# Minibinder design against Buchnera aphidicola RimM

A tyrosine on a strand with accessible backbone marks this site on ribosome maturation factor RimM from Buchnera aphidicola. Isoleucines and a proline lie beside it, with lysine-bearing loops farther out. The binder is a 71-residue minibinder with two helices.

Target sequence: MNNHFTIAGKITVPYGILGWMHFLSFTENKKNIFFYQPWFIKTKHQYVDISIESWKKHNKKFIIKIKNINDRNQAFFFQKKEIYVQNNCFPLLTNDEYYYKDIIKCNVYDEFSIYIGEVINIVNNKFYDLLIIKNKQSKQIYIPFIYKKIIKKVNIDKKEIIIKINYN

Starting binder: MKEKVDFEKQKEIGIVVGDALGALEEGIEELEDMDSEEGDRLAEALEEAEDALIDAFYNELGKFLKAMRSQ

Predicted structure:
Amino acid sequence: MNNHFTIAGKITVPYGILGWMHFLSFTENKKNIFFYQPWFIKTKHQYVDISIESWKKHNKKFIIKIKNINDRNQAFFFQKKEIYVQNNCFPLLTNDEYYYKDIIKCNVYDEFSIYIGEVINIVNNKFYDLLIIKNKQSKQIYIPFIYKKIIKKVNIDKKEIIIKINYN
Amino acid sequence: MKEKVDFEKQKEIGIVVGDALGALEEGIEELEDMDSEEGDRLAEALEEAEDALIDAFYNELGKFLKAMRSQ
């Protein structure tokens, strides 16, 4: 018997006409689930991973955008689908100490796979988390840990964080 | 022309922006906890301000990272 998955949230209804969907997090710190990918939905036969492209909080609720889901009809497929995460992520979703341990030492890349540096510390100033990233020249870069814009993907198993950088 | 990379200034900007984002998040949560239409409208306005600040930070971070790679 192999019980690798725990329910952590639910997609409720489509939002608008461009593929966005309302999402309900079941975690105590409701934003933590967005750091731990991949997310899974349960089908009749298996858990299938899904890729979250973007998310934001709107009127006390989360809305999410799933990759390649671009209209309401496509979004409707996900209505009422429960979101699962792997069991090894569950304690991390309920304990900020474990969350920081998983992020420290992660390698940070931009979305073009260009290396930025290694996370060496996280400073919590009561209002927001601040990542301290050490580059190859041992200089420190300070980036607010912003779930919906800068942090595009966190892969704890690979010690990898991908951030979206505007190079205009 | 070369832009001089100033890591101390980037640190200060990161801290200031982080503090501002935290204050916006706290305000949004407090306004939503009022459970009123007026509170919800003001929380939405703060979310828009938060998005604008995040976008501005992305732009400045991109300039910083580009300059860093040129040295």

All structures and effects here are computed predictions of the interface, not measurements. Each candidate is built on the current lead, the best design so far, and compared with it. Swaps are always in the binder, whose first helix starts out against target Tyr142 and whose second runs across target Ile143, Pro144 and Ile165.

Candidate 1. The swaps are p.Gly18Phe in the first helix and p.Phe57Tyr in the second. Gly18 only grazes target Asn125, Tyr128 and Pro144, while Phe57 rests on Ile143, Pro144 and Ile150. Against the target, this variant is predicted to perform better than the starting design, and it becomes the current lead. Phe18 spreads over target Val123, Asn124, Asn125, Tyr128, Asp129 and Leu130, and its backbone hydrogen-bonds to Asn125. Tyr57 keeps Pro144 and Ile150 and bonds to the Tyr142 backbone. A ring filling the space above a glycine plausibly helps, but the two effects are not separated here.

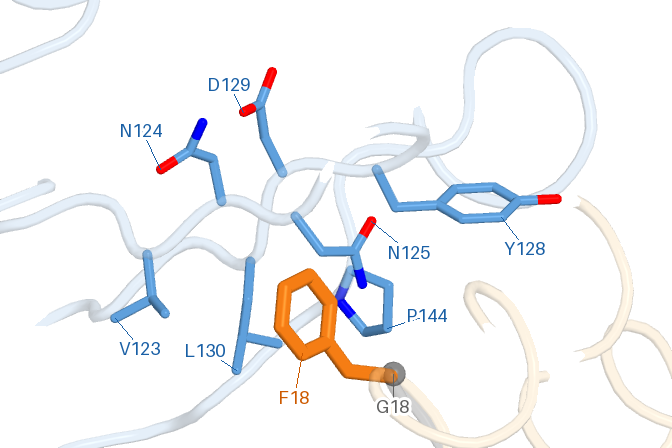
The p.Gly18Phe swap beside target Val123, Asn125, Tyr128 and Leu130, with the old side chain gray, the new one orange and target residues blue. The close-ups each come from a single predicted structure, whose polar contacts are dashed; some don't hold up in repeat predictions, and the text doesn't count them.

Candidate 2. This pairs p.Gly14Ser in the first helix with p.Tyr58Ala in the second. Gly14 brushes target Leu130 and Tyr142. Tyr58 lies along target Lys164, Ile165 and Asn166, bonding to the backbone of the latter two. One would expect this variant to bind more tightly than the current lead, and both swaps carry forward. Ser14 sits against Tyr142 and hydrogen-bonds to its backbone, while Ala58 only skims Lys149 and Ile150. The new bond may outweigh the lost tyrosine contacts, or the smaller side chain may let the helix settle better.

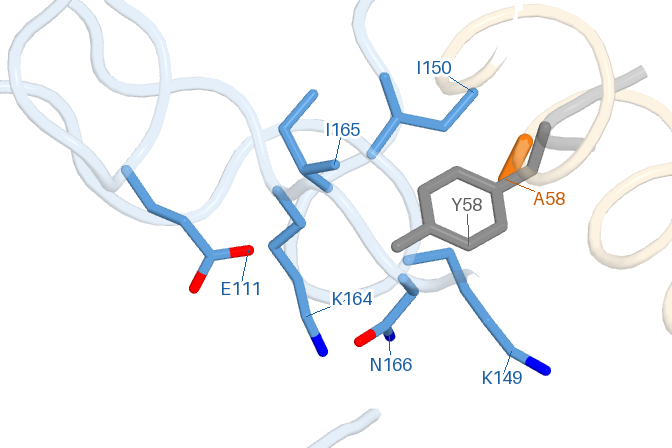
The p.Tyr58Ala swap near target Lys149, Ile150, Lys164, Ile165 and Asn166.

Candidate 3. In p.Asp19Leu and p.Asn59Lys, the first-helix aspartate has no lasting target contact and the second-helix asparagine leans on target Tyr167. Assuming the binder acquires both, the modelled complex is about as stable as before, so the lead stands. Leu19 finds no partner and Lys59 still leans on Tyr167, which probably explains the tie.

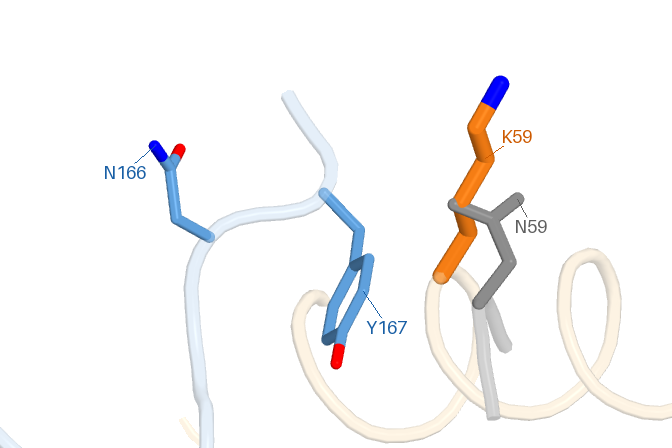
The p.Asn59Lys swap beside target Asn166 and Tyr167.

Candidate 4. Both p.Glu47Asp and p.Asp51Asn fall in the second helix. Glu47 hydrogen-bonds to the backbone of target Asn59, and Asp51 is just within reach of target Lys149. Predicted affinity is retained, and neither swap is adopted. The shorter Asp47 loses the bond and grazes target Lys57, while Asn51 stays marginal. The lost bond appears to be worth little.

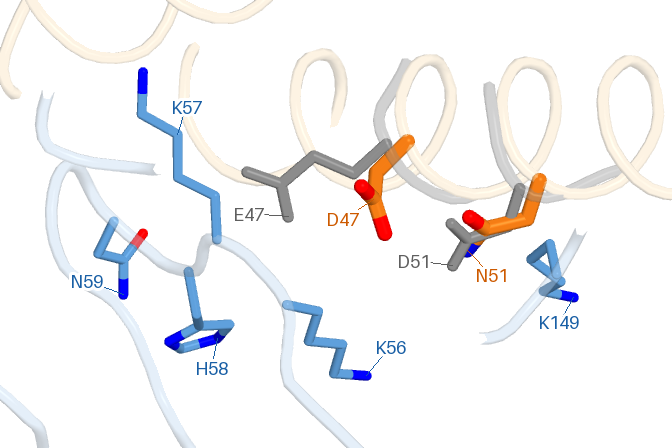
The p.Glu47Asp and p.Asp51Asn swaps near target Lys57, Asn59 and Lys149.

Candidate 5. The first helix takes p.Phe7Gln and p.Asp33Glu. Phe7 covers target Lys139 and Ile141, and Asp33 brushes target Lys60. Predicted binding goes down, so the lead is kept. Gln7 holds Lys139 but leaves Ile141, and Glu33 has no steady partner. Uncovering the hydrophobic isoleucine is a plausible cost, although the second swap may contribute.

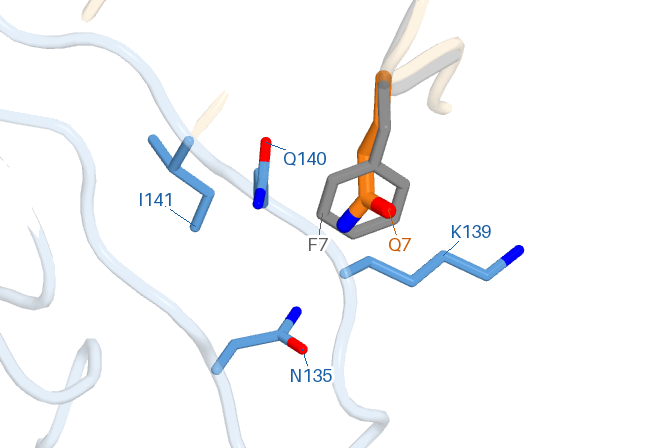
The p.Phe7Gln swap beside target Lys139 and Ile141.

Candidate 6. The swaps are p.Val5Pro, in the opening loop clear of the target, and p.Asp51Glu, where the aspartate skims target Lys149. The model suggests that the pair leaves recognition about the same, and the lead is unchanged. Pro5 stays clear, while the longer Glu51 forms a salt bridge with Lys149. Exposed ion pairs compete with water, which may be why this one brings no evident gain.

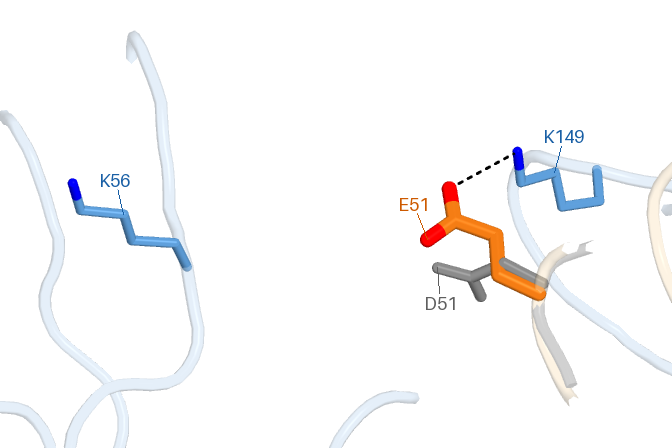
The p.Asp51Glu swap with target Lys56 and Lys149.

Candidate 7. The second helix receives p.Glu44His and p.Lys63Tyr. Glu44 has no regular partner, and Lys63 lies against target Tyr167. The variant is predicted to perform on par with the current lead, which stays. His44 is likewise unengaged, and Tyr63 takes over the Tyr167 contact. A ring seems to offer no more here than the lysine's hydrocarbon stem.

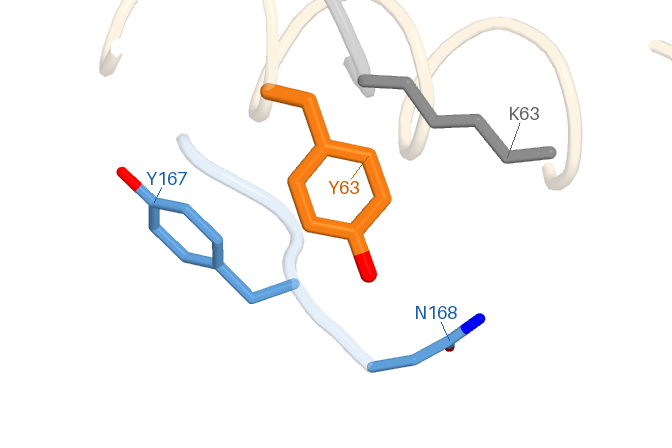
The p.Lys63Tyr swap beside target Tyr167 and Asn168.

Candidate 8. This combines p.Lys11Tyr in the first helix with p.Asn59Ile in the second. Lys11 rests on target Tyr142, and binder Asn59 on target Tyr167. One would expect binding about as tight as the lead's, and the swaps are not kept. Tyr11 preserves the Tyr142 contact, whereas Ile59 only grazes Asn166 and Asn168. Salt bridges appear from binder Asp51 to target Lys149 and from binder Arg69 to target Asp110. With lysine also tolerated, position 59 looks undemanding.

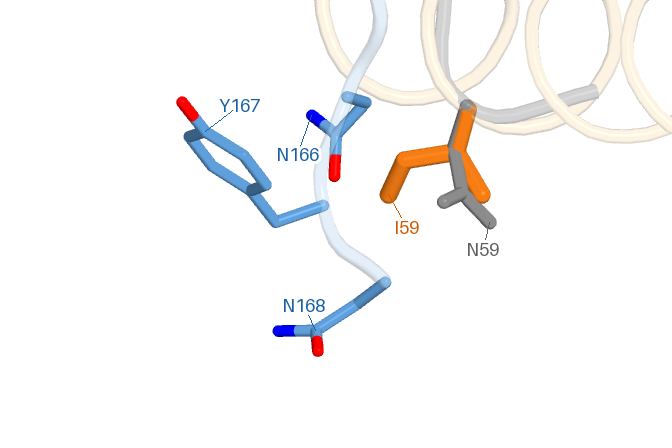
The p.Asn59Ile swap near target Asn166, Tyr167 and Asn168.

Candidate 9. The swaps are p.Gly22Met and p.Glu47His. Gly22, in the first helix, lightly meets target Asn125, Phe127 and Tyr128, and Glu47 bonds to the backbone of target Asn59. With both in place, the complex is predicted to be as stable as before, leaving the lead in place. Met22 lies on Asn125 and Phe127, and His47 bonds to target Lys56. However, binder Phe18 loses its bond to Asn125 and binder Glu32 leaves target Lys60, so gains and losses may cancel.

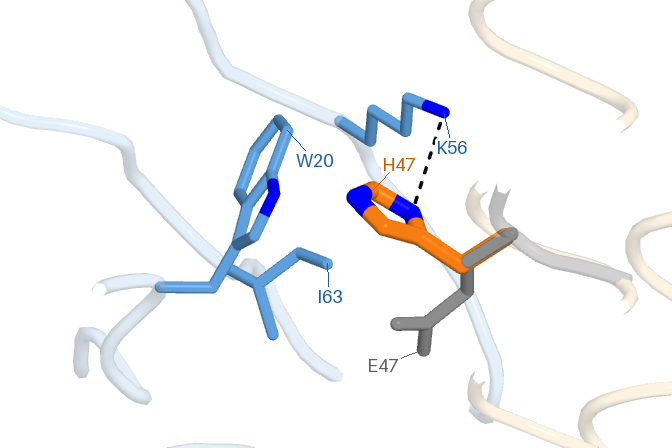
The p.Glu47His swap near target Trp20, Lys56 and Ile63, with the old binder laid onto the new pose.

Candidate 10. Here p.Gly22Ala accompanies p.Tyr57Phe. Gly22 skims target Asn125, Phe127 and Tyr128, while Tyr57 covers Pro144 and Ile150 and bonds to the Tyr142 backbone. Computed affinity holds level, and the lead remains. Ala22 is as marginal as glycine, and binder Phe18 again loses its Asn125 bond. Phe57 keeps the packing without the hydrogen bond, suggesting that the tyrosine hydroxyl adds little.

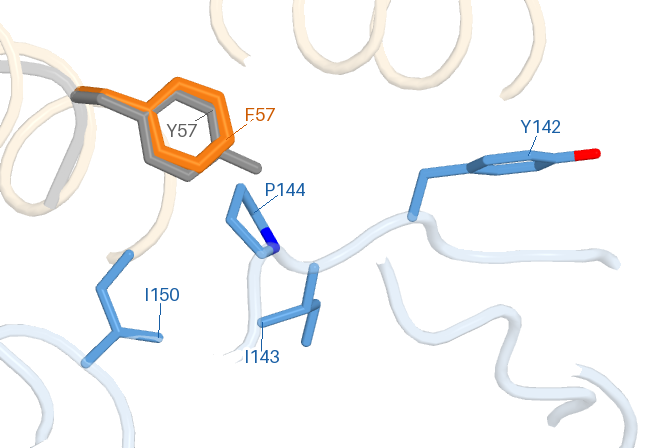
The p.Tyr57Phe swap among target Tyr142, Pro144 and Ile150.

Candidate 11. The swaps are p.Glu32Arg, late in the first helix, and p.Tyr57Ile. Glu32 lies against target Lys60 and hydrogen-bonds with it, and Tyr57 engages target Tyr142, Pro144 and Ile150. Predicted binding stays put, as does the lead. Arg32 leaves Lys60 and brings a like charge near target Lys56, and Ile57 keeps only Pro144. Binder Ala58 picks up Ile150 and binder Arg69 pairs with Asp110, which might compensate, but the contacts do not fully explain the tie.

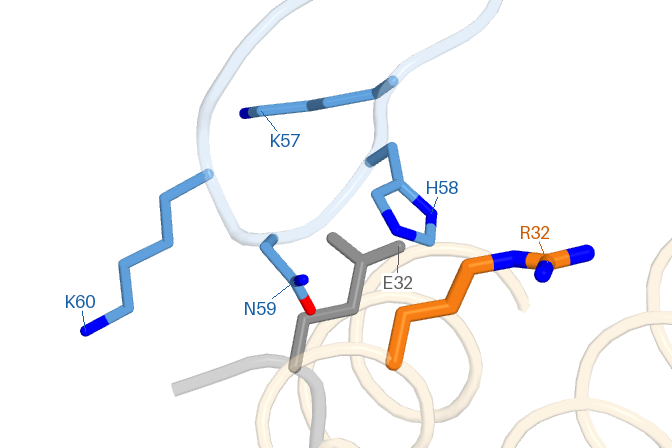
The p.Glu32Arg swap beside target Lys57, His58, Asn59 and Lys60.

Candidate 12. The second helix takes p.Tyr57Trp and p.Met68Leu. Tyr57 meets target Tyr142, Pro144 and Ile150, and Met68 rests on target Ile141. The model suggests no clear effect on recognition, so neither swap carries forward. Trp57 covers Leu130 and Pro144, Leu68 only brushes Asn135 and Ile141, and binder Ser14 loses its backbone bond to Tyr142. Every residue tried at 57 reaches Pro144, so that nonpolar contact may matter more than shape.

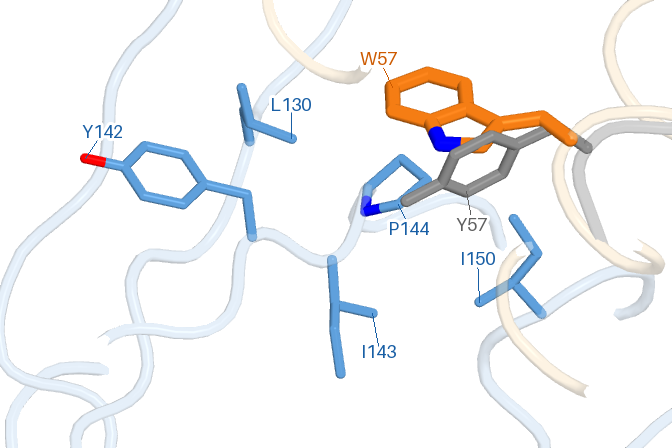
The p.Tyr57Trp swap among target Leu130, Tyr142, Pro144 and Ile150.

Candidate 13. The swaps p.Ala58Val and p.Leu61Arg lie a turn apart on the second helix. Ala58 grazes target Lys149 and Ile150, and Leu61 sits on target Ile143. The variant is predicted to perform worse than the current lead and is dropped. Val58 gains packing against Ile150, but Arg61 makes only glancing contact with Tyr142 and Ile143. A charge on this hydrophobic patch is a likely liability, though the branched valine, a poor helix former, could share the cost.

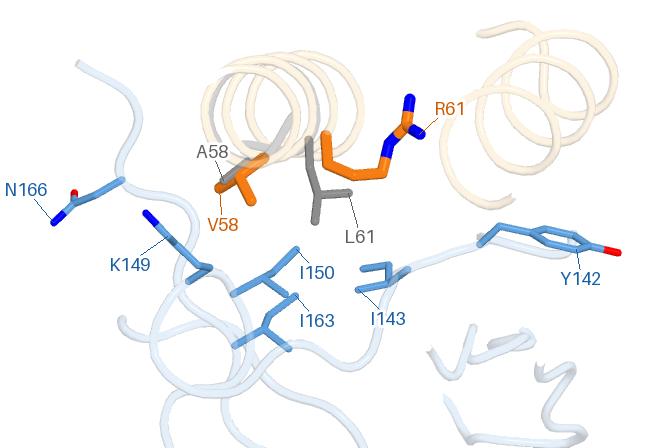
The p.Ala58Val and p.Leu61Arg swaps near target Tyr142, Ile143 and Ile150.

Candidate 14. The first helix receives p.Phe18Trp and p.Gly22Gln. Phe18 covers target Val123 to Asn125 and Tyr128 to Leu130, and Gly22 skims the loop between. One would expect this variant to bind about as tightly as the lead, which is retained. Trp18 covers nearly the same surface and bonds to the Tyr128 backbone, while Gln22 takes up a hydrogen bond to Asn125. Either large ring appears to fill the space adequately.

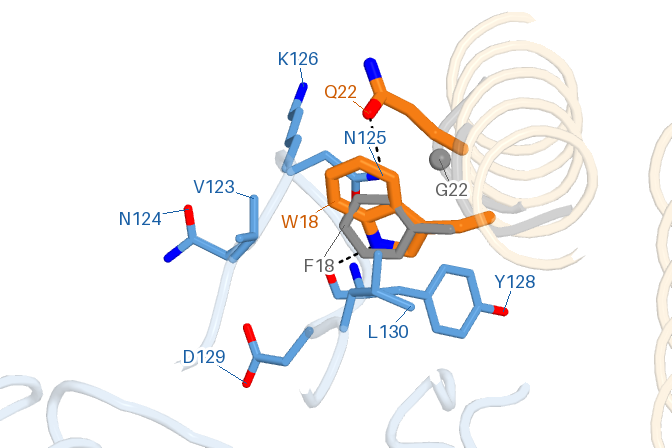
The p.Phe18Trp and p.Gly22Gln swaps beside target Val123, Asn125, Tyr128 and Leu130.

Candidate 15. Both p.Leu65Tyr and p.Lys66Ile sit late in the second helix. Leu65 nestles against target Ile116 and Ile165, and Lys66 against target Tyr167. Assuming the binder acquires both, the modelled complex is less stable, so the lead stands. Tyr65 keeps both isoleucines and adds a hydrogen bond to Asp110, and Ile66 still meets Tyr167. The contacts do not explain the decline, though tyrosine may be too bulky here.

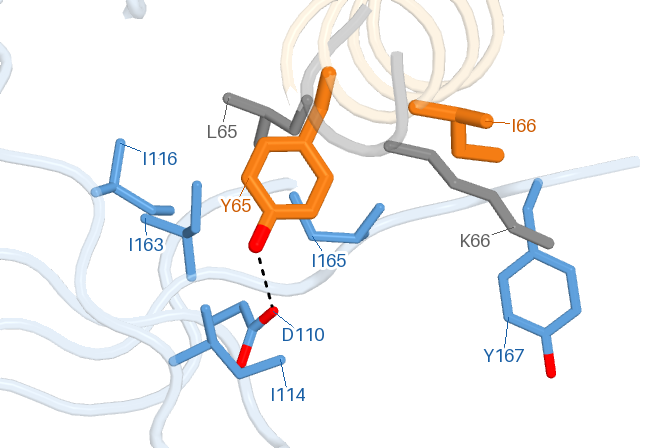
The p.Leu65Tyr and p.Lys66Ile swaps near target Asp110, Ile116, Ile165 and Tyr167.

Candidate 16. The first-helix swaps are p.Gln10Glu and p.Phe18Lys. Gln10 lies on target Ile141 and Tyr142 and bonds to the Tyr142 backbone, while Phe18 covers the surface from target Val123 to Leu130. Predicted affinity is greatly diminished, and the pair is discarded. Glu10 preserves the glutamine's contacts, but Lys18 keeps only Leu130 and the backbone bond to Asn125. Losing the ring's broad packing is the likeliest cause, although the new charge at 10 is not tested alone.

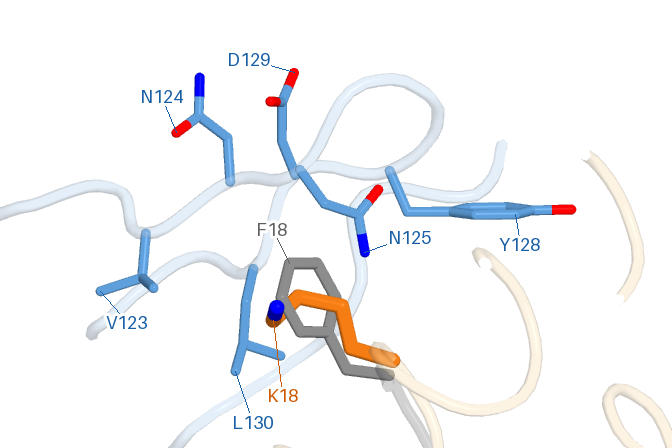
The p.Phe18Lys swap among target Val123, Asn125, Tyr128 and Leu130.

Candidate 17. This pairs p.Phe7Leu with p.Asp35Ser, in the loop between the helices. Phe7 covers target Lys139 and Ile141, and Asp35 forms a salt bridge with target Lys60. Predicted binding goes down, and neither swap is kept. Leu7 reaches only Lys139, binder Phe64 also slips off Ile141, and Ser35 loses the salt bridge. Glutamine at 7 misses Ile141 too, so the ring's reach probably matters, though neither replacement is isolated.

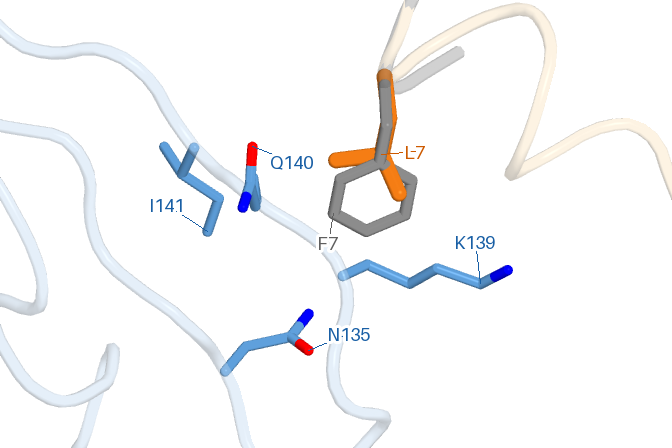
The p.Phe7Leu swap beside target Lys139 and Ile141.

The best design overall is candidate 2, carrying p.Gly14Ser, p.Gly18Phe, p.Phe57Tyr and p.Tyr58Ala. It is predicted to bind far better than the start, with a confidently modelled interface.

Final binder: MKEKVDFEKQKEISIVVFDALGALEEGIEELEDMDSEEGDRLAEALEEAEDALIDAYANELGKFLKAMRSQ

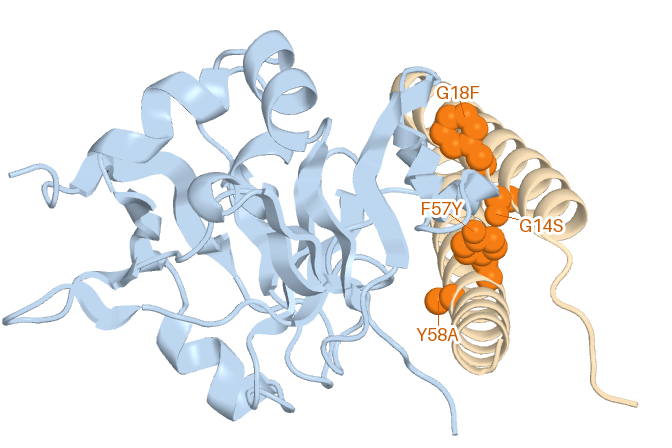
The whole final complex, with the target pale blue, the binder pale orange and side chains that differ from the start as orange spheres.

The predictions favor a large aromatic, phenylalanine or tryptophan, at binder position 18, covering target Val123, Tyr128 and Leu130. They also favor phenylalanine at 7 over target Ile141, and leucines at 61 and 65 against target Ile143, Ile116 and Ile165. Position 57 accepts varied hydrophobic side chains that reach target Pro144. The best design pairs a small alanine at 58 with serine at 14, which joins binder Gln10 in bonding to the target Tyr142 backbone.

Extra salt bridges at the rim and larger residues at 22 bring no clear predicted gain. Since all swaps come in pairs, blame is inferred, but the predictions argue against positive charges at 18 or 61, smaller side chains at 7, and tyrosine at 65 together with isoleucine at 66.